A flat, mostly nonpolar surface is easy to cover and hard to grip. A heavily charged one offers plenty to grip but makes a binder pay for every charge it buries unpaired. This site is both at once. The target is an LTXXQ motif family protein from the bacterium Marinoscillum, and the patch in question is largely helical: valines, an isoleucine and leucines sit among aspartates, glutamates and asparagines, with a lysine nearby. A binder has to decide, position by position, whether to offer grease, charge or something in between.

Every gain, loss or absence of change described here is a computational estimate, as are the structures; nothing was measured.

Target sequence: MNALKVTMFAALICLGYQGMAQRGSFDPAERVSQEKQNVLESMEDLTEDQQVVIDQIYENHLEKVQEITASTDGPSPEVREKMMVINKEKNELMKDVLSDEQYAKYEQLIARKGRGPRGK

Starting binder sequence: SELERLLRAFSRLASRRGRGRIAWLASFLEEQLRRQLEREGSPSRRRELRRAARAFRRFAARAA

The two are predicted to dock like this:
């Protein structure tokens, strides 16, 4: 592969990817990954043991999100209800792993990201 | 290994939590690993997953 062509494609992909990230992801798998990264980066008091278990919680959550979105033809009340159930399950597992103070921070983190722009 | 790190991390976290929460989290982790096992084709990775899943099952049963 020509090194110049690879460099040009990488630059174009990065520019397009930045635009996608700024609009927020409609891809549920990307949203789960973005939330995980935000939690791990923003919560400075996580121990390594907590991080290892949190990785598994998010891996399970991602799999469930992918199963729900793969089994349906798009948004529906049934998809929304299933998503609410697995989100509640994820949060209960996080509550088991985190201290009460950590969990309060976690709740604030995921609520702010889920709201989008503040131009209400 | 990665699975041994998970078992040790869980064990340390479990020592600080109530037994009911320990059993539920251990059952969750066992189920997670068994779902991974269903998709795994590598014989050595399948053996690792099976061993770790059994360890979490024992944790849940003993509430240790």

The binder is a 64-residue bundle of three helices. In its starting model, L6, A9 and L13 on helix 1 and L25, F28 and L29 on helix 2 lay against the target, while several arginines reached for its acids. Mutations were tried in turn, each on the best design so far, the baseline.

The first mutant carried Q32R. Q32, on helix 2, packed against the target's N60 and hydrogen-bonded to it. Predicted binding affinity following Q32R turned out much higher, and the mutant became the baseline. R32 kept the N60 hydrogen bond, added one to Q56, packed on E59 and formed a salt bridge with E63. A longer, positively charged side chain probably suits this acidic stretch better than a neutral one.

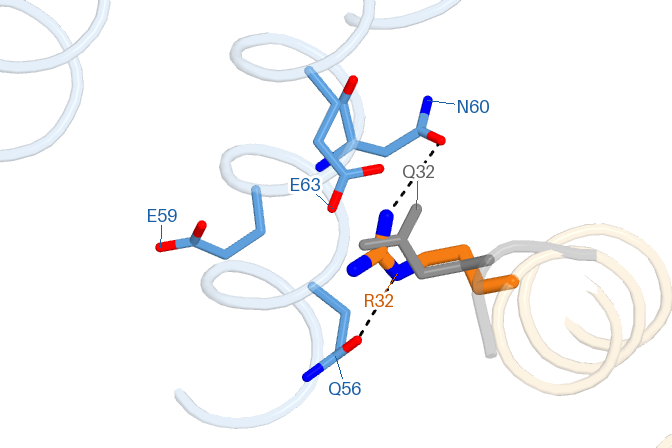
Close-up of Q32R with target residues Q56, E59, N60 and E63; the old side chain is gray, the new one orange and the target's residues blue. These views use one predicted model apiece and draw its polar contacts as dashes; the discussion ignores those that don't recur across predictions.

Next came L49Y, on helix 3, where L49 had no steady contact with the target. With L49Y, the modelled hold of the binder on the target was essentially unchanged, and the baseline stayed put. Y49 made no steady contact either, which probably explains the neutral result.

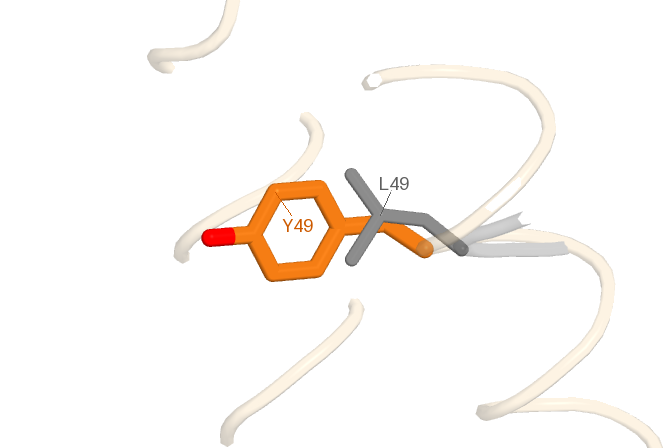
Close-up of L49Y, with no target residue close enough to be drawn.

F28D put an acid in the middle of helix 2. F28 packed on the target's Q56, I57, N60 and L93. Incorporating F28D was predicted to reduce affinity greatly, so it was not kept. D28 touched N60 and paired with K64, but its contacts with I57 and L93 were gone. One salt bridge probably could not repay the loss of a large aromatic side chain from a nonpolar pocket.

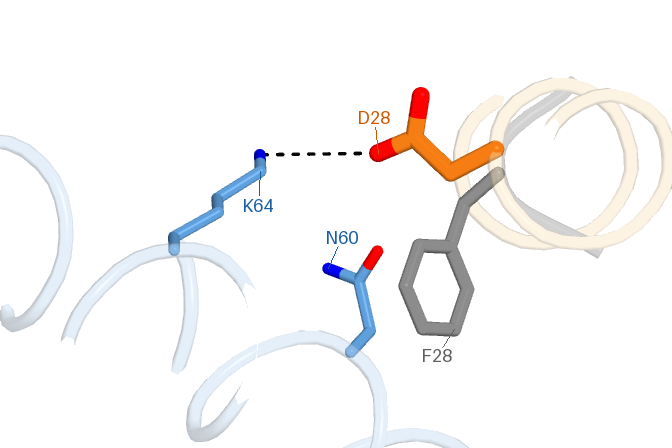
Close-up of F28D with target residues N60 and K64, the old binder laid onto the new pose.

L13V trimmed a side chain on helix 1. L13 packed on the target's D49, Q50 and V53. In the L13V variant, predicted recognition of the target was far poorer than in the baseline, which stayed as it was. V13 still met D49 and V53 and picked up V97, but lost Q50. The smaller side chain may fill the space less well, though the contacts alone hardly account for so large a drop.

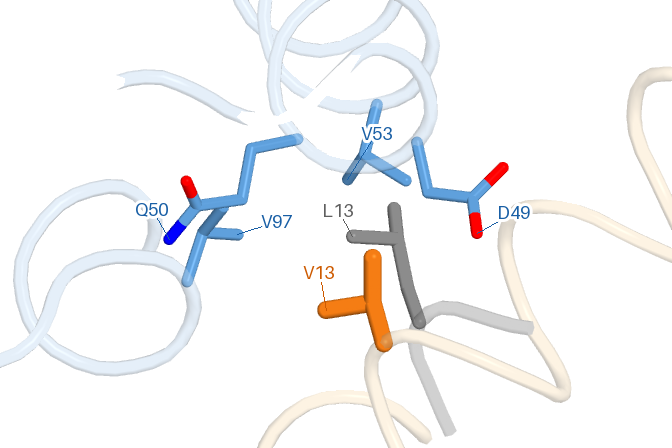
Close-up of L13V with target residues D49, Q50, V53 and V97, the old binder laid onto the new pose.

W24R exchanged a bulky aromatic on helix 2 for a charge. In the baseline, W24 packed on the target's E92. It would seem from the prediction that W24R left affinity for the target higher, and the mutant became the new baseline. R24 packed on D96 and formed a salt bridge with it, a likely reason for the gain, even though a few contacts from R5, L6 and L25 disappeared.

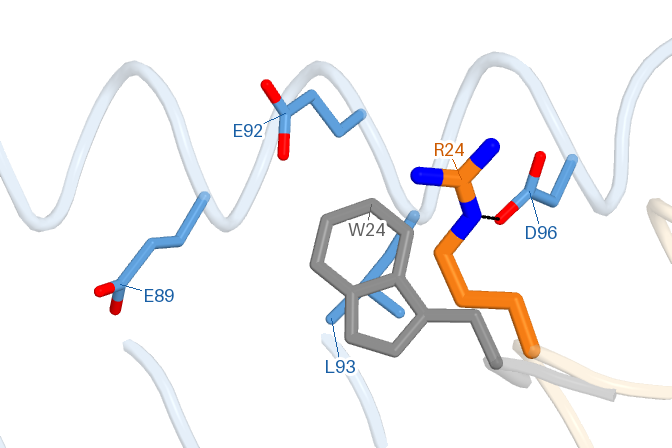
Close-up of W24R with target residues E89, E92, L93 and D96.

L25F/F28Y altered two neighbours in the nonpolar part of helix 2. L25 packed on the target's D96 and V97, and F28 on Q56, I57, N60 and L93. Predicted affinity following L25F/F28Y turned out much lower, and the pair was dropped. F25 swung its contacts to Q56, I57 and L93, while Y28 hydrogen-bonded to N60 but no longer packed on I57 or L93. The larger F25 may have displaced its neighbour, but the two mutations cannot be judged separately here.

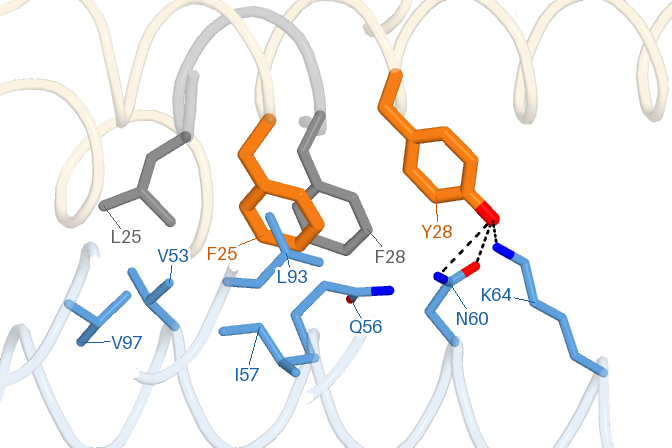
Close-up of L25F/F28Y with target residues V53, Q56, I57, N60, K64, L93 and V97.

R45L removed a charge from helix 3, at a position with no steady target contact. With R45L, the binder's predicted hold on the target stayed about the same, and the baseline was retained. L45 did not touch the target either, so a neutral result is what one would expect.

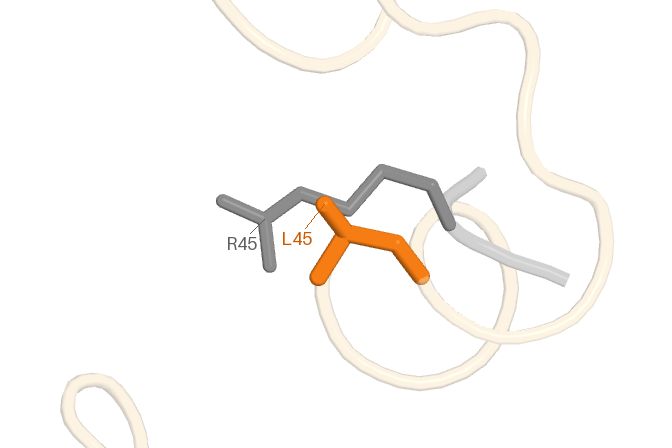
Close-up of R45L, with no target residue close enough to be drawn.

R17M/L33M placed two methionines in the binder. R17, in the loop between helices 1 and 2, hydrogen-bonded to the backbone of the target's V97; L33, on helix 2, had no steady contact. Incorporating R17M/L33M was predicted to boost affinity, and the double mutant became the baseline. The new contacts were slim: M17 grazed D96 and V97, and M33 brushed Q56. They don't clearly explain the gain, nor do they show which mutation was responsible.

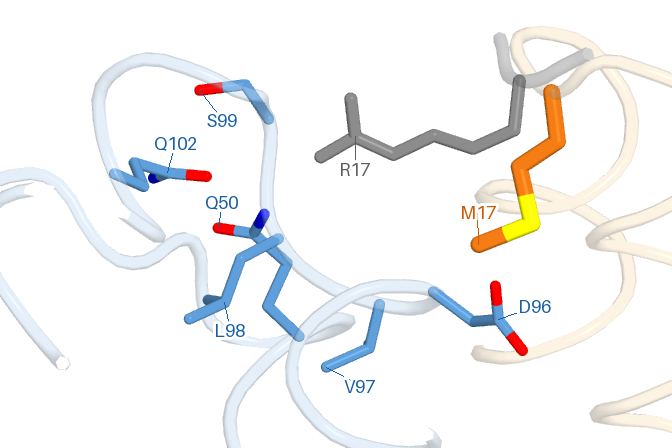
Close-up of R17M, from the R17M/L33M mutant, with target residues Q50, D96, V97, L98, S99 and Q102.

R12L tested a charge on helix 1. R12 packed on the target's D49 and formed a salt bridge with it. In the R12L variant, predicted recognition was about equal to that of the baseline, which was kept. L12 still packed on D49 without the charge pairing, so that salt bridge probably contributed little on balance.

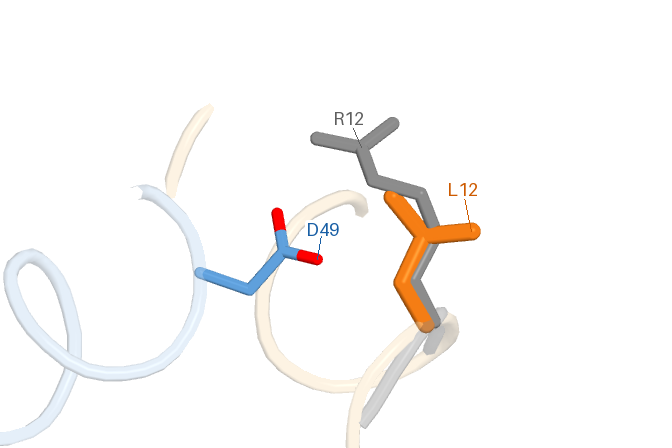
Close-up of R12L with target residue D49.

R21Q/Q36K changed two helix 2 positions. R21 packed on the target's D96, hydrogen-bonded to the backbone of L98 and formed a salt bridge with D100; Q36 only grazed Q56. It would seem that R21Q/Q36K left predicted affinity lower, and the baseline stood. The binder also settled into a different pose, with Q21 lightly touching Q56, N60 and E63, and K36 paired with D49. Losing the charged R21 contacts may have helped unseat it, but Q36K could also have played a part.

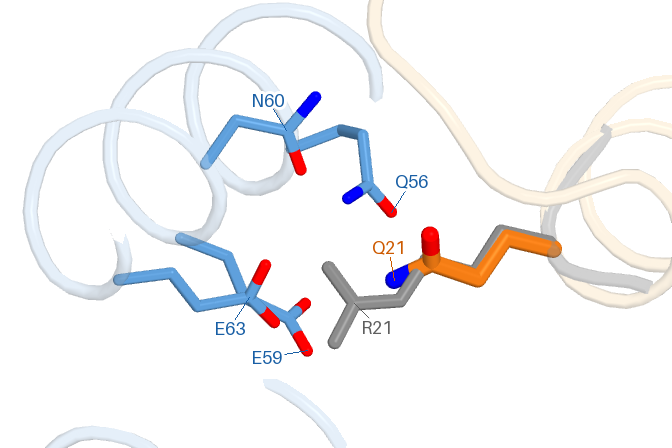
Close-up of R21Q, from the R21Q/Q36K mutant, with target residues Q56, E59, N60 and E63, the old binder laid onto the new pose.

F10D/L13F returned to helix 1. F10 had no steady target contact, whereas L13 packed on D49, Q50 and V53. Predicted affinity following F10D/L13F turned out far lower, so the baseline remained. D10 still made no steady contact, and F13 packed on Q50 and V97 as the pose shifted, with A9 losing its contacts to D49 and V52. The bulkier F13 may fit poorly, though F10D was not tested apart from it.

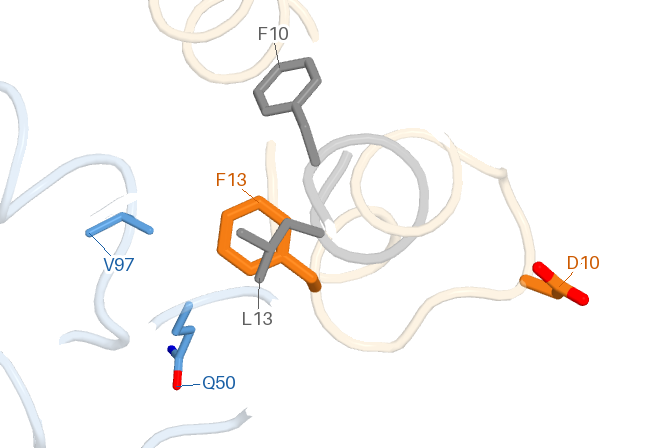
Close-up of F10D/L13F with target residues Q50 and V97, the old binder laid onto the new pose.

R24Y/R32Q took away two positive charges. R24 packed on D96 and formed a salt bridge with it; R32 had salt bridges with E59 and E63 and hydrogen bonds to Q56 and N60. With R24Y/R32Q, the binder's predicted hold on the target loosened greatly, and the pair was rejected. Y24 turned to E92 and L93, while Q32 kept only Q56. Both losses of charge pairing with the target's acids probably hurt, in unknown proportion.

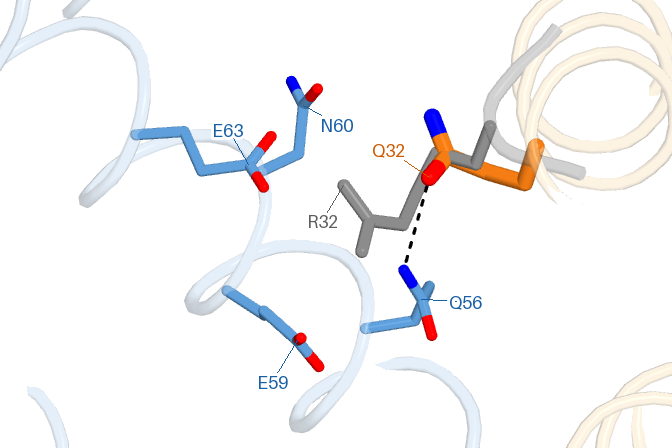
Close-up of R32Q, from the R24Y/R32Q mutant, with target residues Q56, E59, N60 and E63.

R5K/M33I made two conservative swaps. R5 only skimmed the target's V52, and M33 only skimmed Q56. Incorporating R5K/M33I was predicted to leave affinity about the same, and the baseline was unchanged. K5 kept its light touch on V52 and I33 lost its contact with Q56. With so little contact at stake, a small effect is unsurprising.

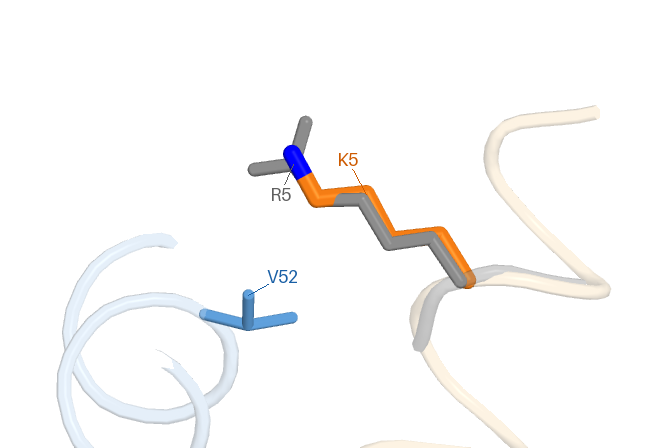
Close-up of R5K, from the R5K/M33I mutant, with target residue V52.

L13M gave helix 1 a longer, flexible side chain in place of L13, which packed on D49, Q50 and V53. In the L13M variant, predicted recognition of the target was about equal to the baseline's, so the baseline stayed. M13 held all three contacts and added V97. Methionine is similar to leucine in bulk and polarity, which probably explains why it was tolerated.

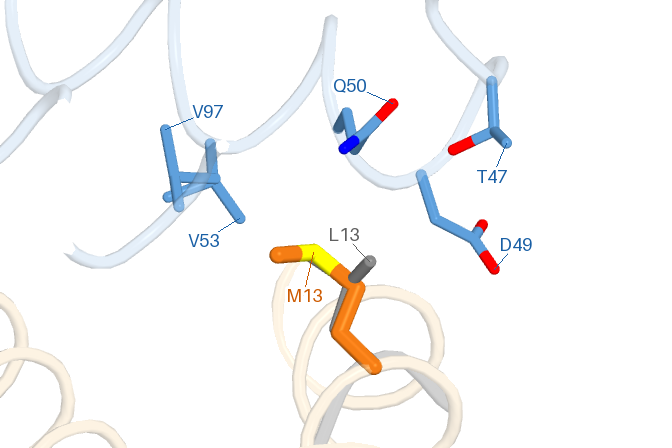
Close-up of L13M with target residues T47, D49, Q50, V53 and V97.

R21H revisited the helix 2 arginine that packed on D96, hydrogen-bonded to the backbone of L98 and paired with D100. It would seem that R21H left predicted affinity roughly where it was, and the baseline was kept. H21 gave up L98 and D100 but still packed on D96 and hydrogen-bonded to it. Holding on to D96 may be enough at this position.

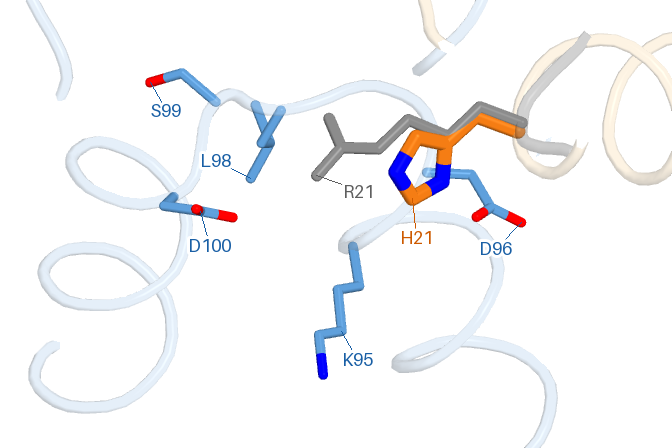
Close-up of R21H with target residues K95, D96, L98, S99 and D100.

R24Y/F28Y placed two tyrosines on helix 2. R24 had its salt bridge with D96, and F28 its packing on Q56, I57, N60 and L93. Predicted affinity following R24Y/F28Y turned out lower, and the baseline held. Y24 hydrogen-bonded to E92 and packed on L93; Y28 still packed on I57, N60 and L93 and gained hydrogen bonds, including one to N60. Losing the charge pairing at D96 is a plausible cost, but the pair does not isolate it.

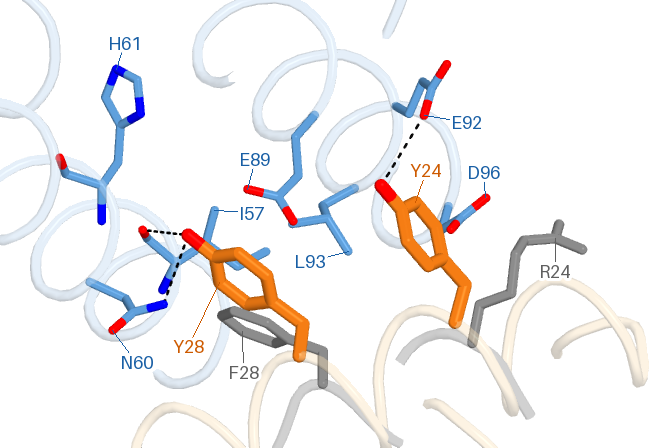
Close-up of R24Y/F28Y with target residues I57, N60, H61, E89, E92, L93 and D96.

R35F replaced a helix 2 arginine that hydrogen-bonded to the target's N60. With R35F, the predicted hold on the target was about the same, and the baseline was not replaced. F35 merely grazed E63, and R39 lost its salt bridge with that residue. Nearby R32 kept its place among the acids, which may have cushioned the loss.

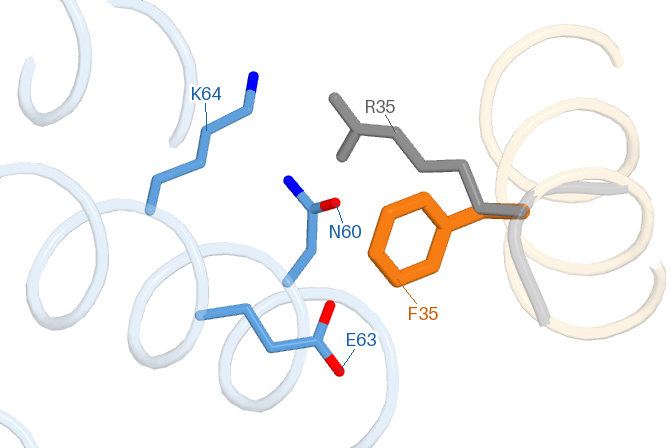
Close-up of R35F with target residues N60, E63 and K64.

The best design overall was therefore the starting binder with Q32R, W24R, R17M and L33M, predicted to bind far better than the start.

Final binder sequence: SELERLLRAFSRLASRMGRGRIARLASFLEERMRRQLEREGSPSRRRELRRAARAFRRFAARAA

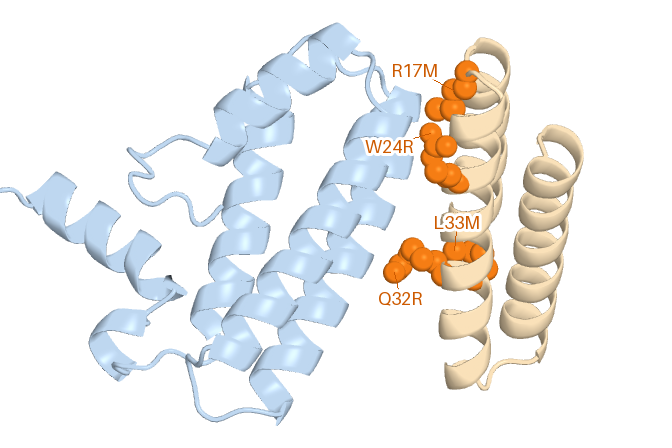
The whole final complex, with the target in pale blue, the binder in pale orange and the side chains that differ from the start as orange spheres.

What does this target want from a binder? The predictions favor a nonpolar core flanked by well-placed positive charge. At position 28, they favor phenylalanine against I57 and L93; aspartate was costly, and tyrosine appeared only in weaker double mutants. Position 13 favors leucine or methionine near D49, Q50 and V53. Valine looked too small, and phenylalanine did poorly alongside F10D. Leucine at 25 is best left alone for now, since its only replacement came in a pair.

Around that core, arginine is favored at 32, facing E59, N60 and E63, and at 24, facing D96. Not every arginine matters equally: R12L, R21H and R35F were all close to neutral, although position 21 may need to keep a polar contact with D96. Methionines at 17 and 33 are favored as a pair, without a clear reason. Positions 45 and 49, away from the target, tolerated change. The things to avoid are an acid in the nonpolar pocket, a shortened side chain at 13, and giving up the charges at 24 and 32 together.